Substitutions in a nanobody designed against the acetylase RimI

The target was RimI, the ribosomal protein S18 acetylase of Saccharopolyspora.

Target sequence: MSGRVERLTVADAGEVLTLQRAAYVTEAQAHDDVRLPPLLQTLDDVRADLARPSCLAWGCREAGRLVASVRVELHGATAELGRLMVAPDRQGHGLGTGMLLHAERNLPAQVEAIELFTGEHSTANLRLYRSMGYVETHRSPAGHYELIHFRKGLR

Starting nanobody, numbered sequentially like the target: EVQLVESGGGLVQPGGSLRLSCAASGVIDNIKLMGWFRQAPGKGREFVATHYAKGFGGRTNYADSVKGRFTISRDNAGNSVYLQMNSLRAEDTAVYYCLFSLRSYFSDSDEYNYWGQGTQVTVSS

Predicted structure:
């Protein structure tokens, strides 16, 4: 993963939405589900996410294009990590790992744990989270499939 | 001090219908999910249905046991969620609880959940 990771702001919302729509097609196909929340968000919804003080977002650019991103919502001592996204043409090159590591290393000091979830058929994400020390805590229904939830303590 | 208040429960014959309502007593900022859970006597709390807030695309999910019979909906203001229950069966007898959550997922013990007090639904033959 390149070392050019930057904090994203509301000004990046258009590129974030574009990346989000492209990156989550893989997830939609894996779960036969075109109504994933990331695919249903509007531009105004993404703007609202990025504007919240409790939302931290980072991204990686290549030749001016946003190719990877990650988002965290802060809930006291716990960070809910999501929207770990890599452009379809850049997948399989370690960018997702790099974004996850960057988020872990740049959380506020009071954050003691990260929680996240992914669909049960998200094979690459499951492998990534397990390799990074995330431990499954429970599963929840998402229609005809389950979401697998993970937690990682940060010290 | 915001409270969720359920209404619409009661006694109904098998095959009948009920509509549950749940309203927040005030404004809750950043609600991401709303939903219904139920608890039969001597059993744990069971997921029934969820509805993402408008800003999250409004997706709905249902437990297998209620699919095709129950419909979750919400008002545009986001302060109320409803559960239309059709083709009721004896096994639907339970206390029904509404849930508003600031999280993008449900967990029974999450501190970012607002729970109602419950409304009894009884389906008697």
């Amino acid at each position: 993963m390149s070392g050019r990771v930057e904090r994203l702001t509301v000004a990046d919302a258009g590129e974030v939405l574009t990346l989000q729509r492209a990156a989550y097609v893989t997830e939609a196909q894996a779960h036969d589900d075109v109504r994933l929340p990331p695919l249903l968000q509007t531009l105004d919804d993404v703007r609202a996410d990025l504007a919240r003080p409790s939302c931290l977002a980072w991204g990686c650019r290549e030749a001016g294009r946003l190719v990877a991103s990650v988002r965290v919502e802060l809930h006291g001592a716990t960070a809910e990590l999501g929207r770990l996204m890599v452009a379809p043409d850049r997948q399989g090159h370690g960018l997702g790992t790099g974004m996850l590591l960057h988020a872990e290393r740049n959380l506020p000091a009071q954050v003691e744990a990260i929680e996240l979830f992914t669909g049960e058929h998200s094979t690459a994400n499951l492998r990534l989270y397990r390799s990074m020390g995330y431990v499954e805590t429970h599963r929840s229904p998402a229609g005809h499939y389950e979401l697998i939830h993970f937690r990682k303590g940060l010290r | 001090e915001v409270q969720l208040v359920e209404s619409g429960g009661g006694l109904v014959q098998p095959g009948g219908s009920l509509r549950l309502s749940c309203a927040a007593s005030g404004v809750i900022d950043n609600i991401k999910l709303m939903g219904w859970f139920r608890q039969a006597p001597g059993k744990g709390r069971e997921f029934v249905a969820t509805h993402y807030a408008k800003g999250f695309g409004g997706r709905t999910n249902y437990a297998d046991s209620v699919k095709g019979r129950f419909t979750i909906s919400r008002d545009n203001a986001g302060n109320s969620v409803y559960l239309q229950m059709n083709s009721l069966r004896a096994e639907d007898t339970a206390v029904y609880y509404c849930l508003f959550s600031l999280r993008s997922y449900f967990s029974d013990s999450d501190e970012y959940n607002y729970w109602g007090q419950g409304t009894q639904v009884t389906v008697s033959s």

All structures and binding effects described here were computed, and none was measured.

1. The first variant carried Leu102Thr in the binder's CDR3, where the leucine only grazed target His75. It ranked lower than the starting design, which remained the incumbent. No reliable bound arrangement emerged, and so marginal a contact offered little explanation for the result.

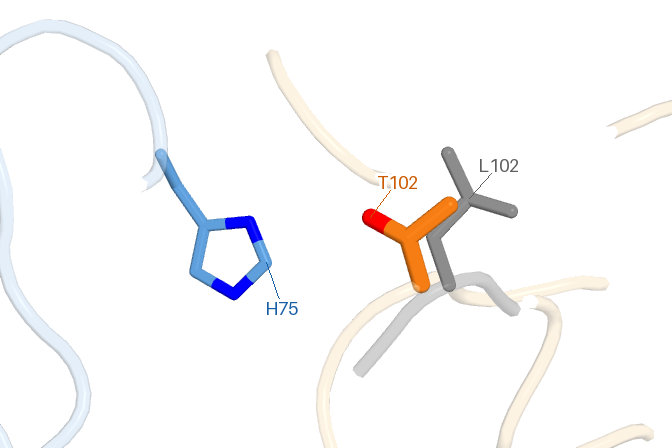
Leu102Thr beside target His75, with the old side chain in gray, the new one in orange and target residues in blue. The close-ups each come from a single predicted structure, whose polar contacts are dashed; only those that persist from model to model count as bonds in the text.

2. Ser104Ile replaced a CDR3 serine that hydrogen-bonded to target Glu80. Computed binding went down, and the variant could not be placed on the target with confidence. Isoleucine has no hydroxyl to offer a carboxylate, so the loss of that bond was a likely cause.

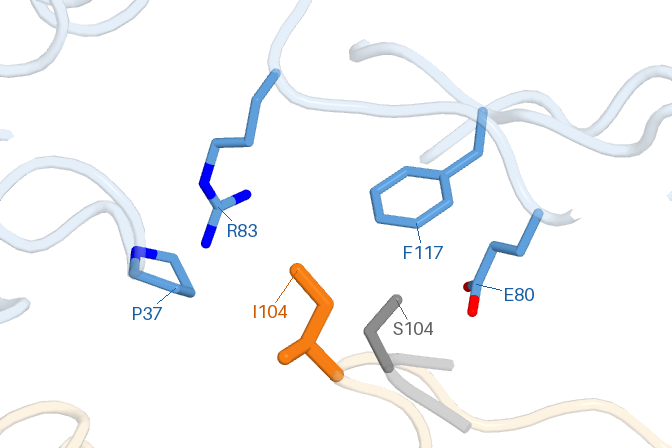
Ser104Ile with target Pro37, Glu80, Arg83 and Phe117.

3. Phe106, also in CDR3, lay in faint contact with target His138. The substitution Phe106Leu gave a predicted loss and an uncertain docking position. Leucine kept the hydrophobic character, which suggested that the ring's size or shape mattered, although the contacts did not show how.

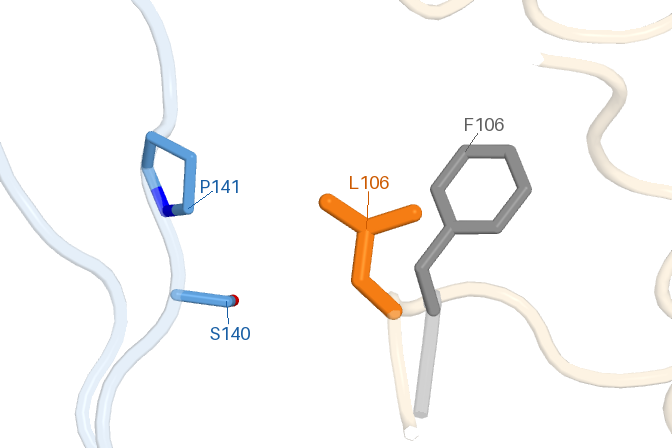
Phe106Leu near target Ser140 and Pro141.

4. Arg103Pro removed a CDR3 arginine that rested against target His75 and formed a salt bridge with target Glu115. This variant ranked lower, with no dependable model of the complex. Proline cannot pair with an acid and also constrains the backbone, and either effect could have been responsible.

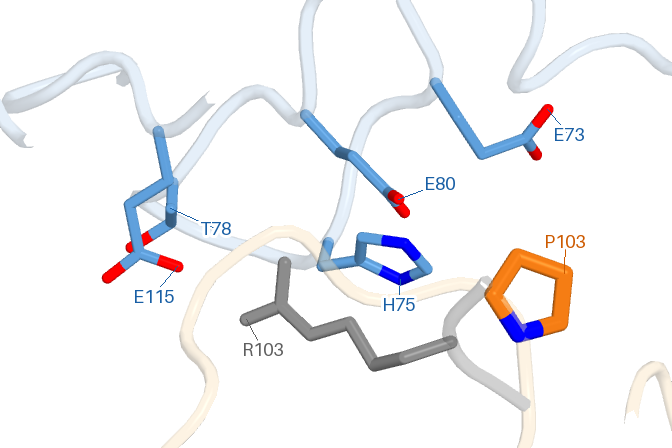
Arg103Pro, superimposed on the incumbent's pose, with target Glu73, His75, Thr78, Glu80 and Glu115.

5. In CDR2, Gly55Phe added an aromatic ring where the glycine had just brushed target Gln41 and Asp45. The substitution was predicted to impair binding and left the pose unresolved. The ring may have crowded this polar surface, or the loop may have needed the backbone freedom of glycine.

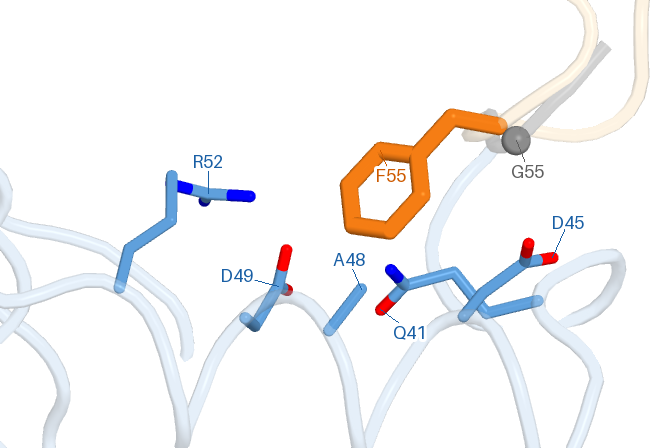
Gly55Phe with target Gln41, Asp45, Ala48, Asp49 and Arg52.

6. Ser104Ala returned to the CDR3 serine that hydrogen-bonded to target Glu80. The result was a predicted loss, without a well-defined complex. Since small alanine and bulky isoleucine both ranked below serine, the missing hydroxyl was a better explanation than crowding alone.

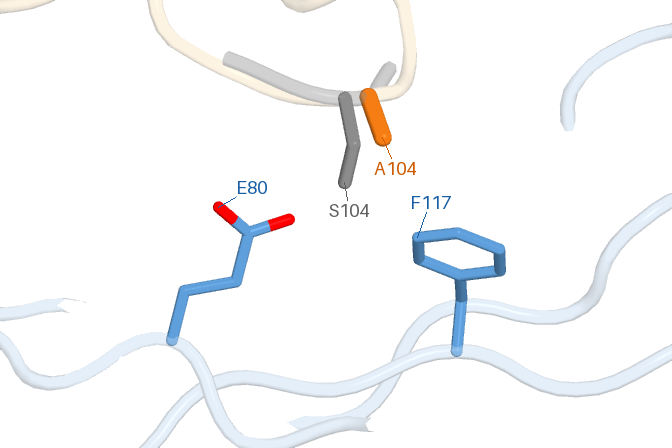
Ser104Ala beside target Glu80 and Phe117.

7. Arg59Gln altered a CDR2 arginine that made a salt bridge with target Asp33 and hydrogen bonds to the backbone of target Arg35 and Ala142. Computed binding fell, and the variant's placement was unreliable. Glutamine can donate hydrogen bonds, but it is shorter and uncharged, and probably could not hold these separate target loops together with the binder.

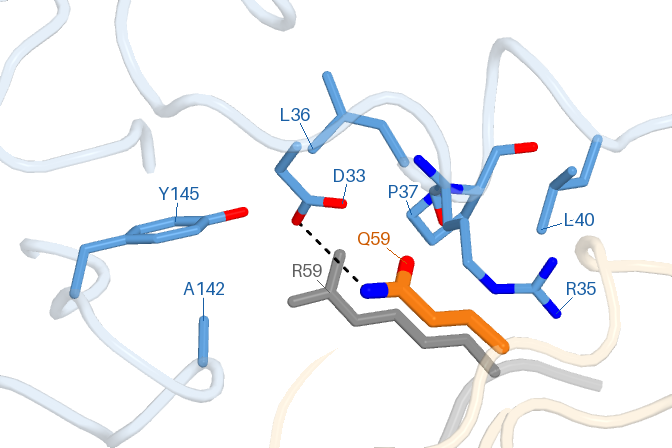
Arg59Gln among target Asp33, Arg35, Pro37 and Ala142.

8. Phe56Leu changed a CDR2 residue that lightly touched target Pro37, Leu40, Asp49 and Arg83. The variant ranked higher and became the incumbent. Leu56 made only glancing contacts, with target Pro37, Gln41 and Arg83. Elsewhere, binder Arg59 came to rest on target Pro37, while binder Tyr112 lost a hydrogen bond to the backbone of target Gly76. Leucine's particular shape may have let CDR2 settle more closely.

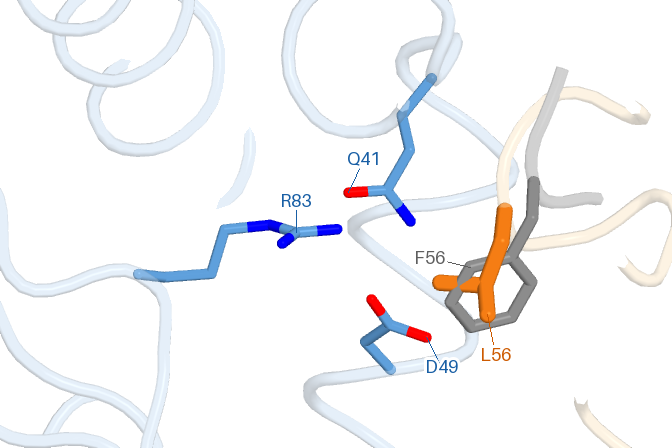
Phe56Leu with target Gln41, Asp49 and Arg83.

9. Arg59Met was made on the Leu56 incumbent, whose arginine now lay against target Pro37 as well as bonding to Asp33, Arg35 and Ala142. A large predicted loss followed, and no trustworthy pose was found. Methionine preserves a long nonpolar chain but lacks the guanidinium group. Together with the glutamine result, this suggested that the position needed arginine's charge and hydrogen-bonding reach.

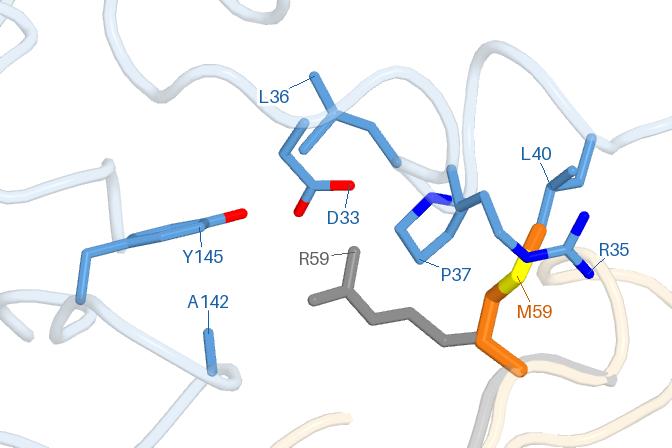
Arg59Met, superimposed on the incumbent's pose, with target Asp33, Arg35, Pro37 and Ala142.

10. Phe106Lys introduced a positive charge at a CDR3 position whose backbone, in the incumbent, hydrogen-bonded to target His138. It ranked lower, and its bound position was poorly determined. Lysine has the same backbone groups, so the effect was probably indirect, perhaps through the ring's support of the loop.

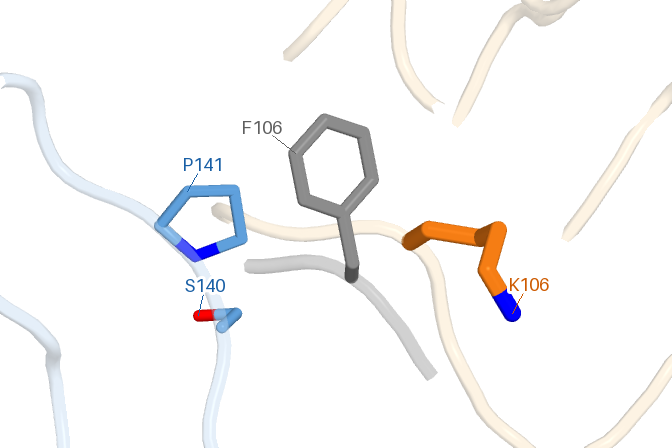
Phe106Lys near target Ser140 and Pro141.

11. Leu56Asn placed a polar amide in CDR2, where leucine skimmed target Pro37, Gln41 and Arg83. Computed binding went down, with no convincing arrangement of the complex. Asparagine resembles leucine in outline, so nonpolar character seemed to be part of what suited this site.

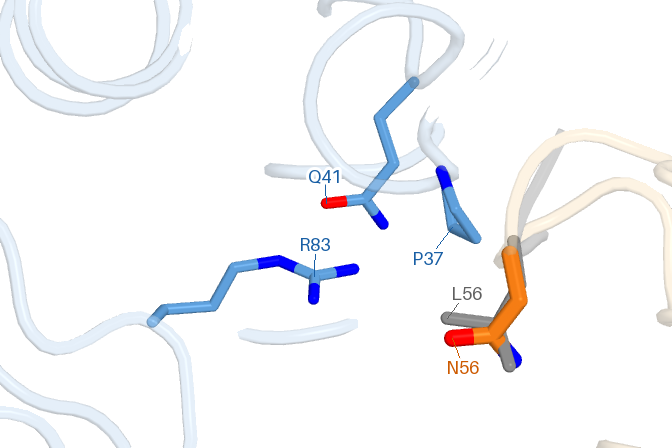
Leu56Asn with target Pro37, Gln41 and Arg83.

12. Tyr52Phe deleted the hydroxyl from a CDR2 tyrosine that lay against target Pro37. The variant ranked far lower and could not be docked with confidence. Phenylalanine should also be able to stack on proline, and no hydrogen bond to the target had been seen here, so the contacts left the size of the loss unexplained.

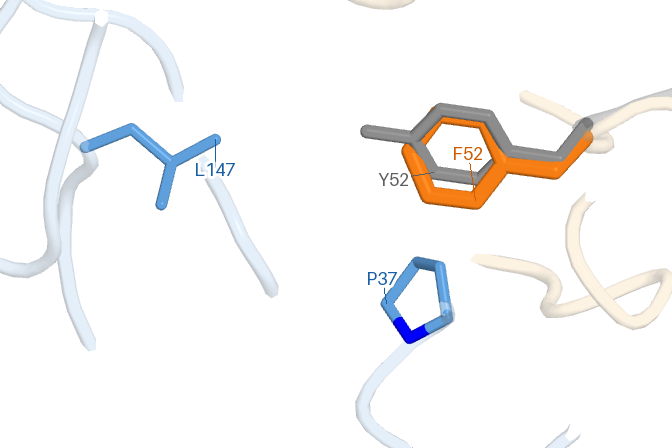
Tyr52Phe beside target Pro37 and Leu147.

13. Tyr105Glu replaced a CDR3 tyrosine that pressed against target Glu80, Phe117 and His149 and hydrogen-bonded to target Glu115. The substitution brought a large predicted gain and was carried forward alongside Leu56. Glu105 lay against target Phe117, Leu147 and His149, away from the acids. Binder Arg103 now nestled against target Glu80 and Glu115 and added a salt bridge to Glu80. Removing the bulky ring probably opened this acidic patch to the arginine, a better electrostatic partner.

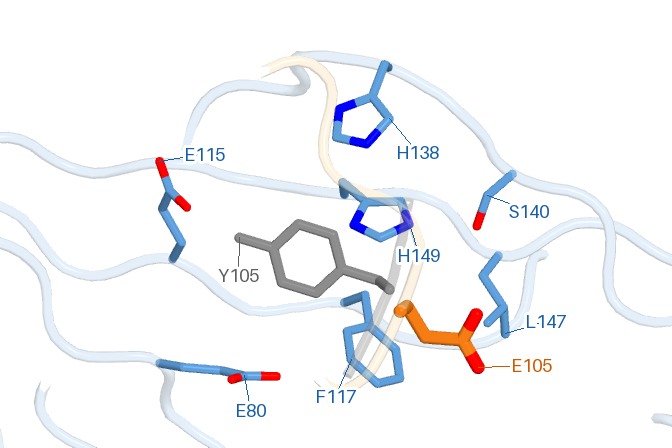
Tyr105Glu with target Glu80, Glu115, Phe117, Leu147 and His149.

14. Leu56Ile, made on the new incumbent, exchanged the CDR2 leucine bordering target Pro37, Gln41 and Arg83 for its isomer. It was predicted to impair binding greatly, and no credible pose remained. Hydrophobicity alone was evidently insufficient, and isoleucine's branch next to the backbone may have disturbed the loop.

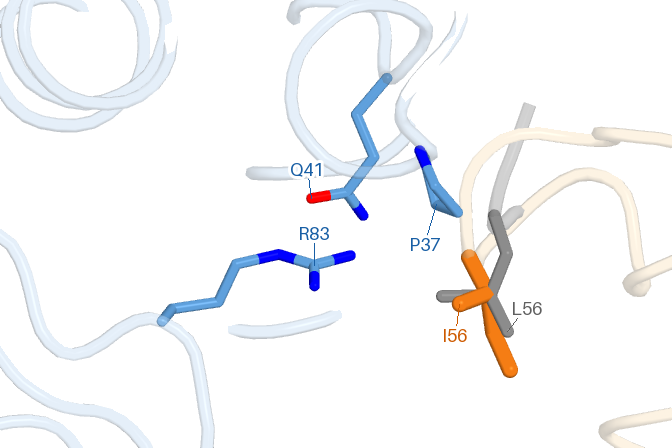
Leu56Ile with target Pro37, Gln41 and Arg83.

15. Phe106Tyr added a hydroxyl to the CDR3 residue whose backbone bonded to target His138. Computed binding dropped sharply. The backbone bond survived, but binder Asn61 lost contact with target Ala142, and binder Arg103 lost its salt bridge to target Glu80 and its close packing against Glu115. The hydroxyl may have shifted CDR3. As with leucine and lysine, the result suggested that phenylalanine helped to position its neighbors.

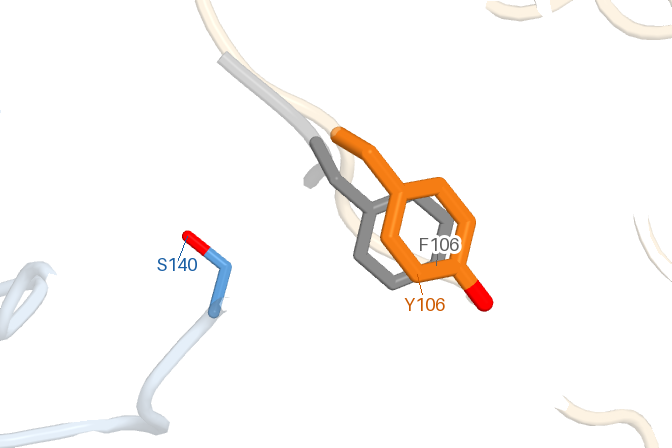
Phe106Tyr near target Ser140.

16. Leu102Thr was tried again, now alongside Leu56 and Glu105, with the CDR3 leucine still just reaching target His75. This time the variant ranked higher and became the incumbent. Thr102 touched His75 just as lightly, so direct contacts did not account for the gain. The reversal from the first variant suggested that the effect depended on the rest of the binder, perhaps on the nearby Glu105.

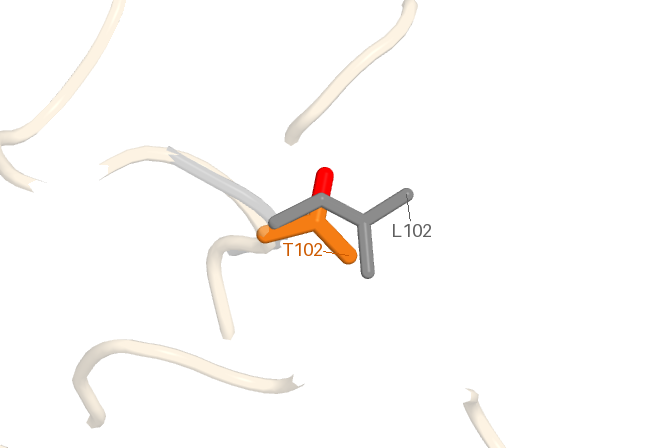
Leu102Thr, with no target residue close enough to be drawn.

The best design combined Phe56Leu, Tyr105Glu and Leu102Thr. It ranked far higher than the starting nanobody, and its interface was predicted with moderate confidence.

Final sequence: EVQLVESGGGLVQPGGSLRLSCAASGVIDNIKLMGWFRQAPGKGREFVATHYAKGLGGRTNYADSVKGRFTISRDNAGNSVYLQMNSLRAEDTAVYYCLFSTRSEFSDSDEYNYWGQGTQVTVSS

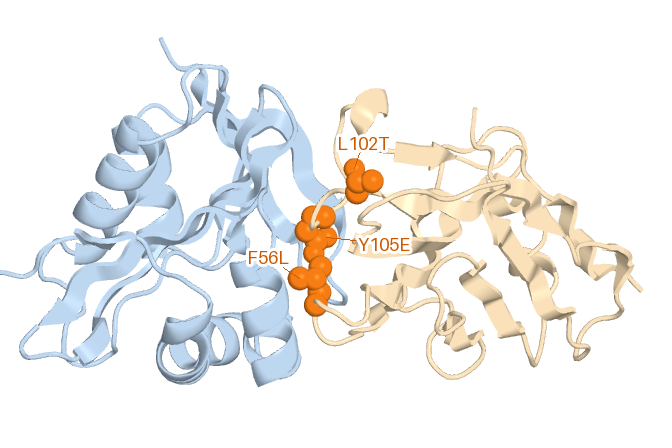
The final complex, with the target in pale blue, the binder in pale orange and the side chains that differ from the start as orange spheres.

The predictions favored a binder that met RimI's acidic residues with positive charge and hydrogen-bond donors. In CDR3, this meant arginine at 103 to pair with target Glu80 and Glu115, and serine at 104 to offer Glu80 a hydroxyl. Glutamate was preferred to tyrosine at 105, against target Phe117, Leu147 and His149, probably because it left room for the arginine. Position 106 favored phenylalanine, and threonine at 102 helped only once the other substitutions were present.

In CDR2, the predictions favored arginine at 59 for target Asp33 and the backbone of Arg35 and Ala142, tyrosine at 52 against target Pro37, leucine at 56, and glycine at 55, whose backbone bonded to target Gln41 in the final model. Framework Phe47 and Asn61 rested on target Pro141 and Ala142 but were never varied, nor was binder Lys32, which remained near the like charge of target Arg52.

The changes to avoid, by these predictions, were removing either arginine's charge, losing the hydroxyl at 104 and adding bulk at 55. Even the conservative substitutions Tyr52Phe, Leu56Ile and Phe106Tyr carried large predicted losses, so chemical resemblance was a poor guide at those positions.